# Interface edits in a minibinder against a bacterial DUF4180 protein

This site on a bacterial DUF4180 domain-containing protein poses a mixed chemical problem. Its helices and loops place hydrophobic side chains among acidic and basic ones, so a binder must cover nonpolar surface while leaving charged groups solvated or paired.

Target sequence: MKIYNINKNNEDISVVESEDILINDVGSGLDFAMEVSNMTGINNIILNKEAVNDVFFDLKNRMLGELLQKYINYNIKIAFIGDFSGYDSKALNDFIYESNNGRDFFFVEDIDIAVEKMTK

Starting 72-residue minibinder: SLLSMSAANLATAKKIVKIKQKENDKAKREGLKRARKSGSKKAWAAVMAEGYYIRGVLMNIENEIDEAQAAQ

A model of the two together, with the target as the first chain:
């Protein structure tokens, strides 16, 4: 796991990169955000998609929506970096589109887009 | 099991699923509009979570019905 911090427009962001799963379920997803907050003092997080258990991206198990609710409740903003074009689910693609038009929970292809969405 | 259902019963099940999909889409759209108007992040997150969970469940059921129809 690699963590480094960036600042843009007086907004601090913690960038986390992991080859291992860090978010395995909703509970570990909250623990992950709390750990980053404790280590860095920063609640704005960028994480690579591969660190998230892929079961999150099946909407019928409630996990993605529940994680979103937990993060909103704890004032966590997060962007997941990766290729989301491989999911062949209209429901998931529409969730991603609507979430990306919000201010707190993003699914984007690269860090520059993530930083731009998180610092607006 | 859906594989044991008659063609007529499968068609009826699909109509019911389509009605529930339209009902959920409407409720989700209205909930998102209210959340945006109020500025409530918690309301927005609740609509996102529930509306897209239900959409995922209904899509899976529709796929199962389609597979059962194709097997007839």
């Amino acid at each position: 796991m690699k963590i480094y911090n960036i600042n843009k427009n007086n907004e601090d962001i913690s960038v986390v990169e992991s080859e291992d799963i860090l978010i395995n379920d909703v509970g570990s997803g909250l623990d992950f955000a709390m750990e980053v907050s404790n280590m860095t003092g920063i609640n704005n997080i960028i994480l690579n998609k591969e660190a998230v258990n892929d079961v999150f991206f099946d909407l019928k198990n409630r996990m993605l929506g529940e994680l979103l609710q937990k993060y909103i409740n704890y004032n966590i903003k997060i962007a997941f970096i990766g290729d989301f074009s491989g999911y062949d689910s209209k429901a998931l693609n529409d969730f991603i589109y609507e979430s990306n038009n919000g201010r707190d929970f993003f699914f984007v292809e690269d860090i520059d887009i993530a930083v731009e969405k998180m610092t607006k | 099991s859906l594989l044991s259902m008659s063609a007529a019963n499968l068609a009826t099940a699909k109509k019911i699923v389509k009605i529930k999909q339209k009902e959920n889409d409407k409720a989700k759209r209205e909930g998102l509009k209210r959340a945006r108007k109020s500025g409530s992040k918690k309301a927005w997150a609740a609509v996102m979570a529930e509306g897209y969970y239900i959409r995922g469940v209904l899509m899976n059921i529709e796929n199962e019905i389609d597979e059962a129809q194709a097997a007839q």

All structures and binding outcomes described here are computational predictions rather than measurements.

## 1. Y52V

The edit Y52V is strongly disfavored by the calculation relative to the starting design. Binder Y52, on the second helix, lies against target L59, D94 and F95, whereas the valine design cannot be placed reliably. A short, branched side chain probably cannot span the surface that the ring covers.

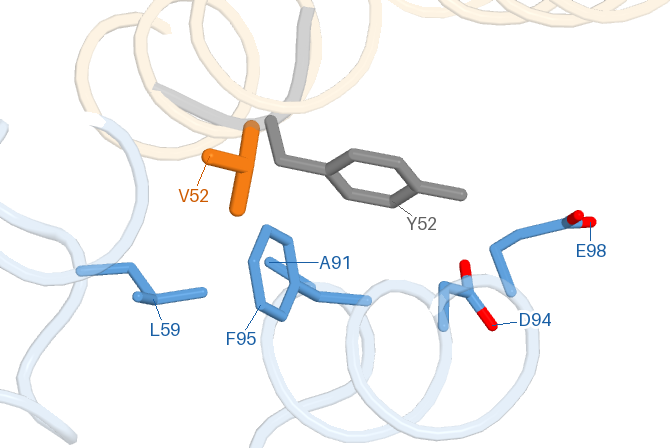
Y52V near target L59, D94 and F95, with the old side chain in gray, the new one in orange and target residues in blue. In every panel, a dashed line is a polar contact in that particular model; the text counts only contacts that most of the models share.

## 2. W44R

With W44R, predicted binding is greatly reduced. Binder W44 rests against target L68 and S99, and no dependable complex emerges with arginine. A flexible, charged side chain is plausibly a poor substitute for a broad ring beside leucine. The starting design remains the running best.

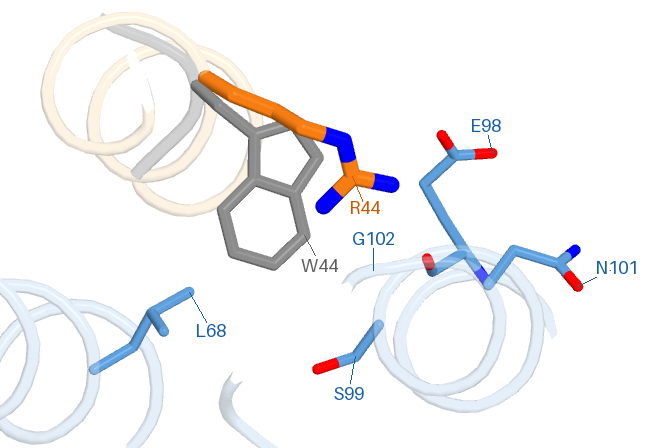
W44R, laid onto the earlier pose, near target L68, E98 and S99.

## 3. Y53H and R55K

Together, Y53H and R55K have a positive predicted effect, and this design becomes the running best. Binder H53 retains the tyrosine's contacts with target K60 and R62, while adding hydrogen bonds to R62 and the backbone of L59 and K60. Binder K55 preserves the salt bridge to target D94 and lies along K90 and A91, without the close approach of like charges seen between arginine and K90.

Nearby, binder Y52 exchanges target L59 for E98, and binder M59 reaches target K90. Added hydrogen bonding and eased repulsion could both contribute, but their shares cannot be separated.

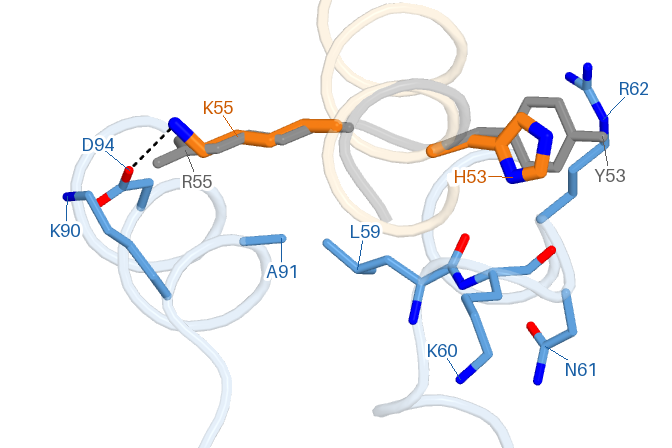
Y53H and R55K with target L59, K60, R62, K90 and D94.

## 4. H53M and G56M

The pair H53M and G56M is predicted to be very harmful, leaving the binding mode uncertain. Methionine cannot reproduce the hydrogen bonds of binder H53. Binder G56 only grazes target K60 and A91, but a long side chain there may crowd the interface. Either edit could be responsible.

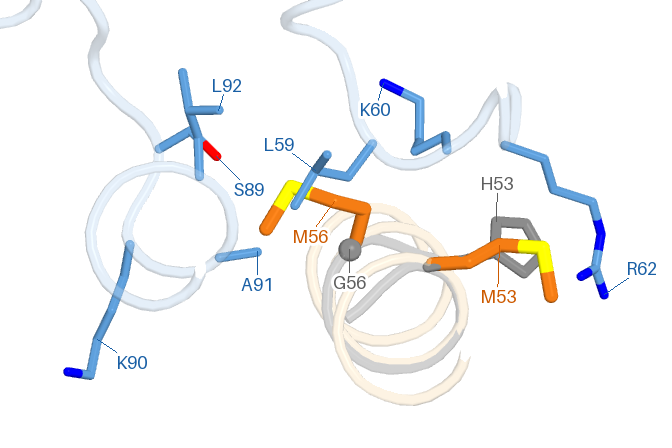
H53M and G56M, overlaid on the earlier pose, near target K60, R62 and A91.

## 5. M59E

The calculation strongly disfavors M59E in this background. Binder M59 touches target K90 and A91, and the glutamate design has no reliable placement. Glutamate costs more to desolvate than methionine, but the contacts do not establish a cause.

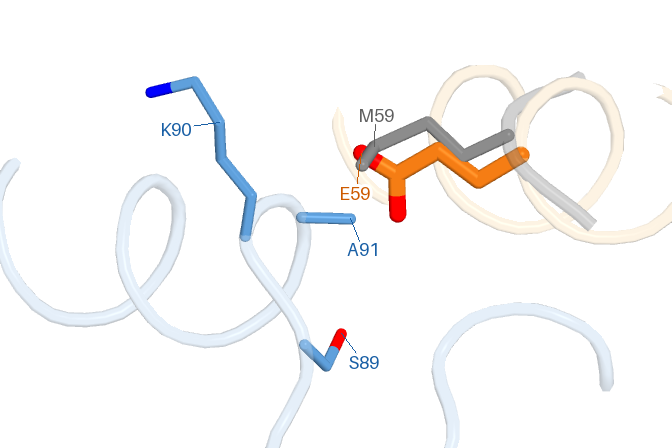
M59E, superimposed on the earlier pose, beside target S89, K90 and A91.

## 6. W44F

With W44F, predicted binding is reduced. Where tryptophan meets target L68 and S99, phenylalanine only brushes E98. Binder A45 also loses target L68 and I72, and binder M48 loses L68. Taken with W44R, this suggests that the position depends on the size of the indole ring as well as its largely nonpolar character.

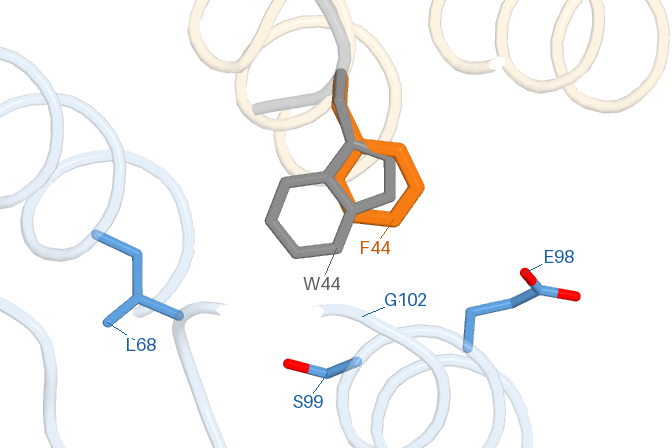
W44F with target L68, E98, S99 and G102.

## 7. M48F and Y52L

Combining M48F with Y52L has a large negative predicted effect. In the running best, binder M48 fits among target L68, F95, E98 and S99, while binder Y52 covers D94, F95 and E98. The edited design yields no trustworthy arrangement. A rigid ring may fit poorly at 48, and leucine may cover too little at 52, although neither edit is isolated.

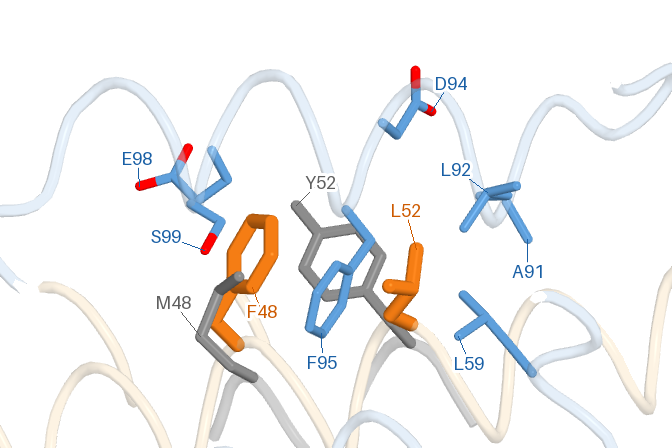
M48F and Y52L, laid onto the earlier pose, near target D94, F95, E98 and S99.

## 8. H53D

H53D is predicted to be highly harmful. Binder H53 hydrogen-bonds to target R62 and the backbone of L59 and K60, whereas the aspartate design cannot be positioned with confidence. Although its charge complements arginine, aspartate is shorter than histidine and cannot normally donate a hydrogen bond, which may leave the backbone without a partner.

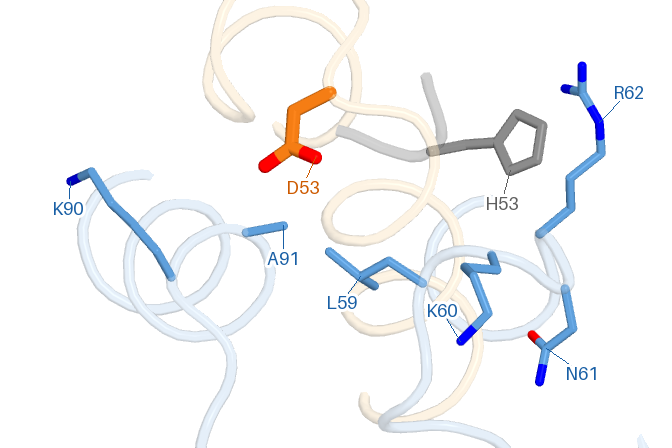
H53D, overlaid on the earlier pose, beside target L59, K60 and R62.

## 9. E50D

With E50D, predicted binding is sharply reduced. Binder E50 forms a salt bridge with target R62, and the geometry of the edited complex is unresolved. Because aspartate keeps the charge but is one methylene shorter, reach appears to matter here.

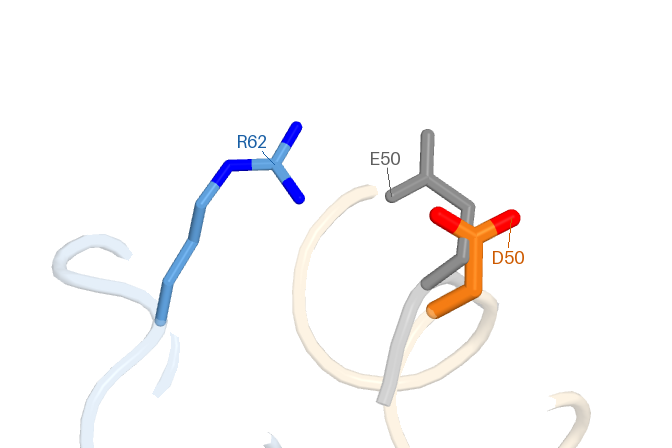
E50D, superimposed on the earlier pose, with target R62.

## 10. Y52I

Y52I is heavily disfavored by the calculation. The binder's tyrosine lies across target D94, F95 and E98, and isoleucine gives no credible replacement for that arrangement. As with the valine and leucine designs, hydrophobicity alone seems insufficient where a long, flat ring fits.

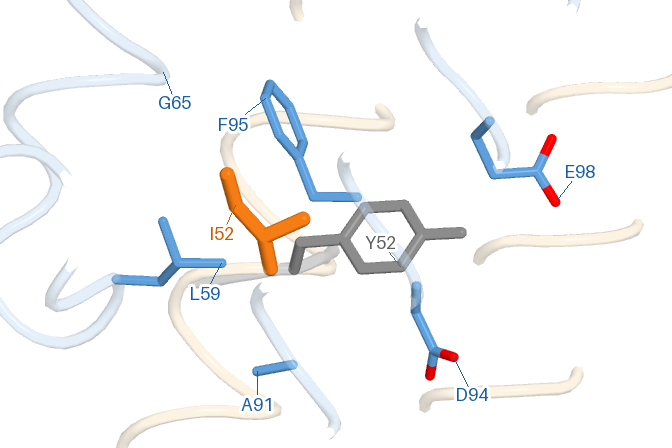
Y52I near target L59, D94, F95 and E98.

## 11. M48L and A49T

The predicted effect of M48L with A49T is strongly negative. Binder L48 keeps target F95 and E98 but no longer reaches L68 or S99. Binder T49 stays against target G65 and forms a hydrogen bond to Q69, which alanine simply touches.

Elsewhere, binder W44 and A45 lose target L68, and binder M59 loses target A91. The new hydrogen bond apparently fails to offset poorer packing, to which either edit may contribute.

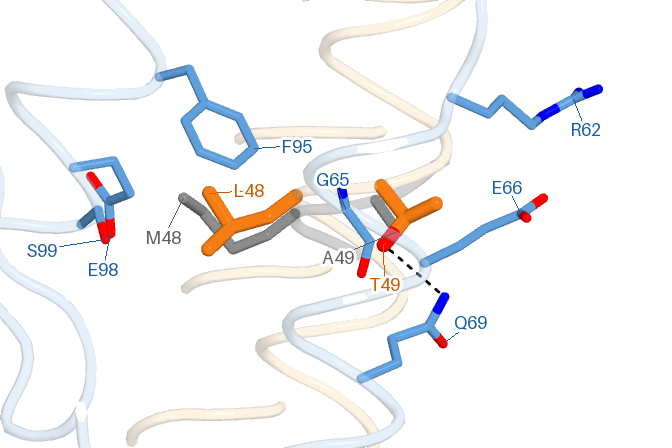
M48L and A49T with target G65, Q69, F95, E98 and S99.

## 12. A45H

A45H greatly reduces predicted binding. Binder A45 sits among target L68, Q69 and I72, and the histidine design has no well-defined placement. A space suited to a methyl group probably cannot accept a rigid, polar ring.

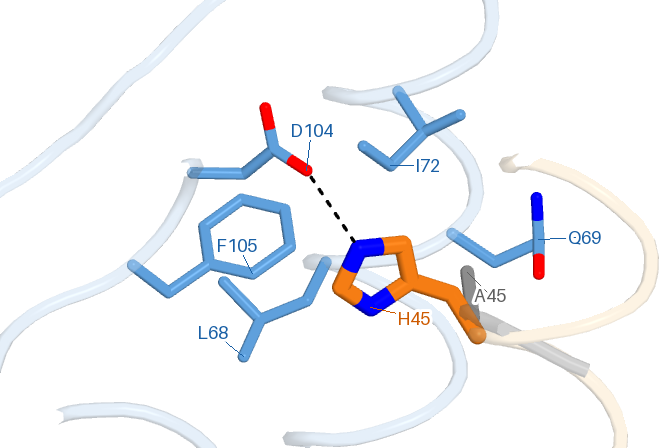
A45H near target L68, Q69, I72 and F105.

## 13. A49I

The edit A49I is predicted to be very harmful. Like alanine, isoleucine contacts target G65 and Q69, but its neighbors change. Binder W44 exchanges target L68 for F105, and binder A45 loses target L68 and Q69. Both this design and the threonine one are consistent with a branched side chain at 49 displacing the helix. Design 3 remains the running best.

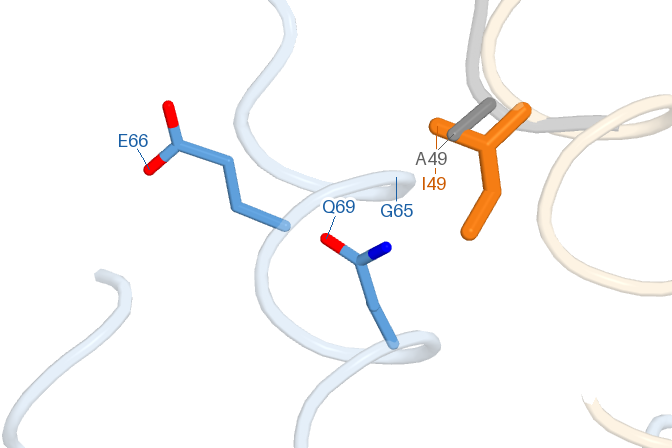
A49I with target G65, E66 and Q69.

## 14. K28I

K28I improves predicted binding and is carried into the running best. Position 28 lies on the binder's first helix, where neither lysine nor isoleucine makes a persistent target contact. The only added contact is between binder M59 and target S89. An effect on the binder's own packing is possible, but the contacts do not explain the gain.

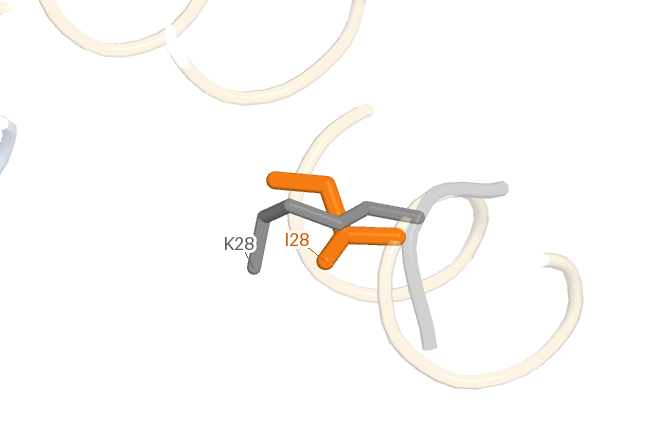
K28I on the binder, with no target residue near enough to be drawn.

## 15. M59E

Applied to the design carrying I28, M59E is favored by the calculation and is retained. Methionine rests against target S89 and K90. Glutamate keeps the S89 contact and hydrogen-bonds to that serine and to the backbone of K90 and A91, although binder A45 loses target L68.

Target K90 and A91 begin a helix, where exposed backbone NH groups suit a carboxylate, and this plausibly accounts for the gain. The same edit is strongly disfavored in design 5, which differs only at position 28. Its predicted value therefore depends on that residue, perhaps through the seating of the second helix.

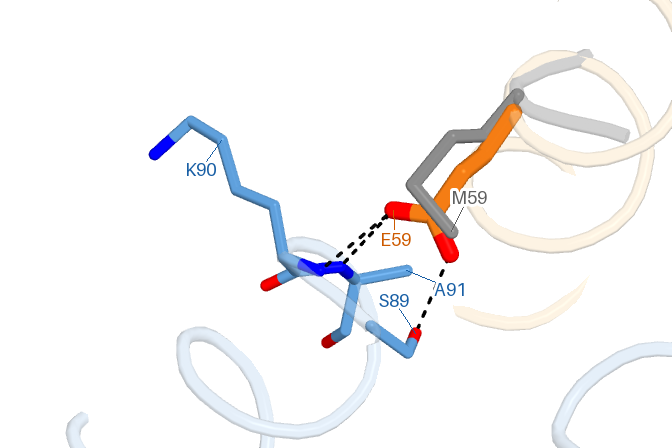
M59E beside target S89, K90 and A91.

## 16. A45Q and H53E

A45Q and H53E together have a negative predicted effect and are not kept. Binder Q45 adds target L68 and F105 to alanine's contacts with Q69 and I72. However, binder W44 loses target L68 and S99, and binder K41 no longer lies against target D104. Binder E53 forms a salt bridge with target R62 but gives up histidine's backbone hydrogen bonds. Crowding at 45, lost bonding at 53, or both may outweigh the new contacts.

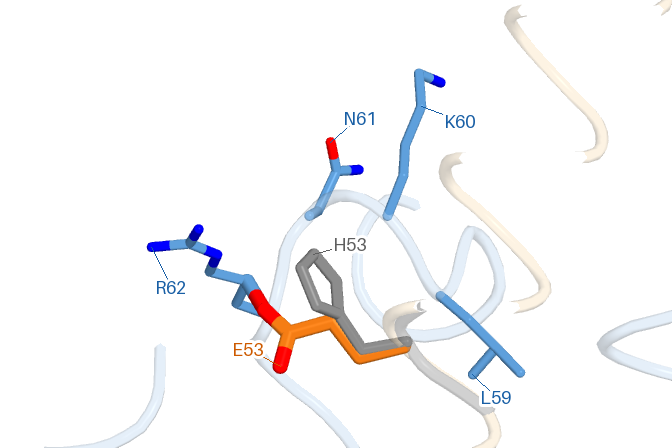
H53E with target L59, K60, N61 and R62.

## What the predictions favor

Design 15 is the best overall, with predicted binding greatly improved over the start and a confidently modelled interface. It carries K28I, Y53H, R55K and M59E.

Final sequence: SLLSMSAANLATAKKIVKIKQKENDKAIREGLKRARKSGSKKAWAAVMAEGYHIKGVLENIENEIDEAQAAQ

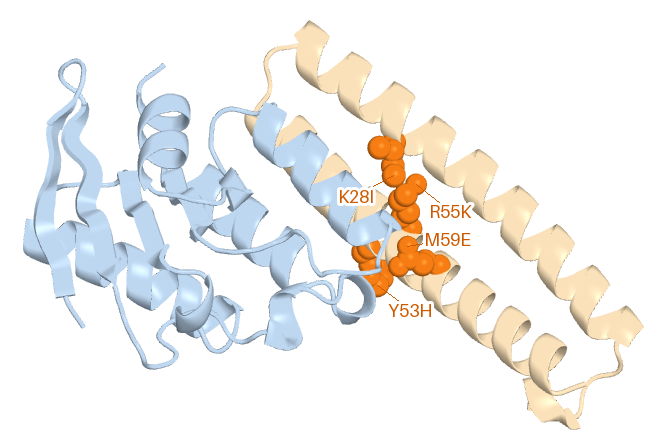
The final complex, with the target in pale blue, the binder in pale orange and side chains that differ from the start as orange spheres.

The predictions favor a helix that presents W44, M48 and Y52 to the surface around target L68 and F95: a large indole, a flexible nonpolar chain and an aromatic ring. Small residues are preferred at binder 45 and 49, and possibly 56. The evidence for 48 and 56 comes only from paired edits.

Around this core, the favored polar groups have specific partners. Binder E50 reaches target R62, binder H53 bonds to the backbone of target L59 and K60, and binder K55 pairs with target D94. Binder E59 engages target S89 through A91, and is favored with I28 but not K28. Salt bridges from binder R36 and K41 to target E98 and D104, respectively, persist but are untested.

The calculations argue against shrinking or replacing the aromatic rings at 44 and 52, adding bulk where the helix approaches closely, and accepting a matching charge at the cost of reach or backbone hydrogen bonds.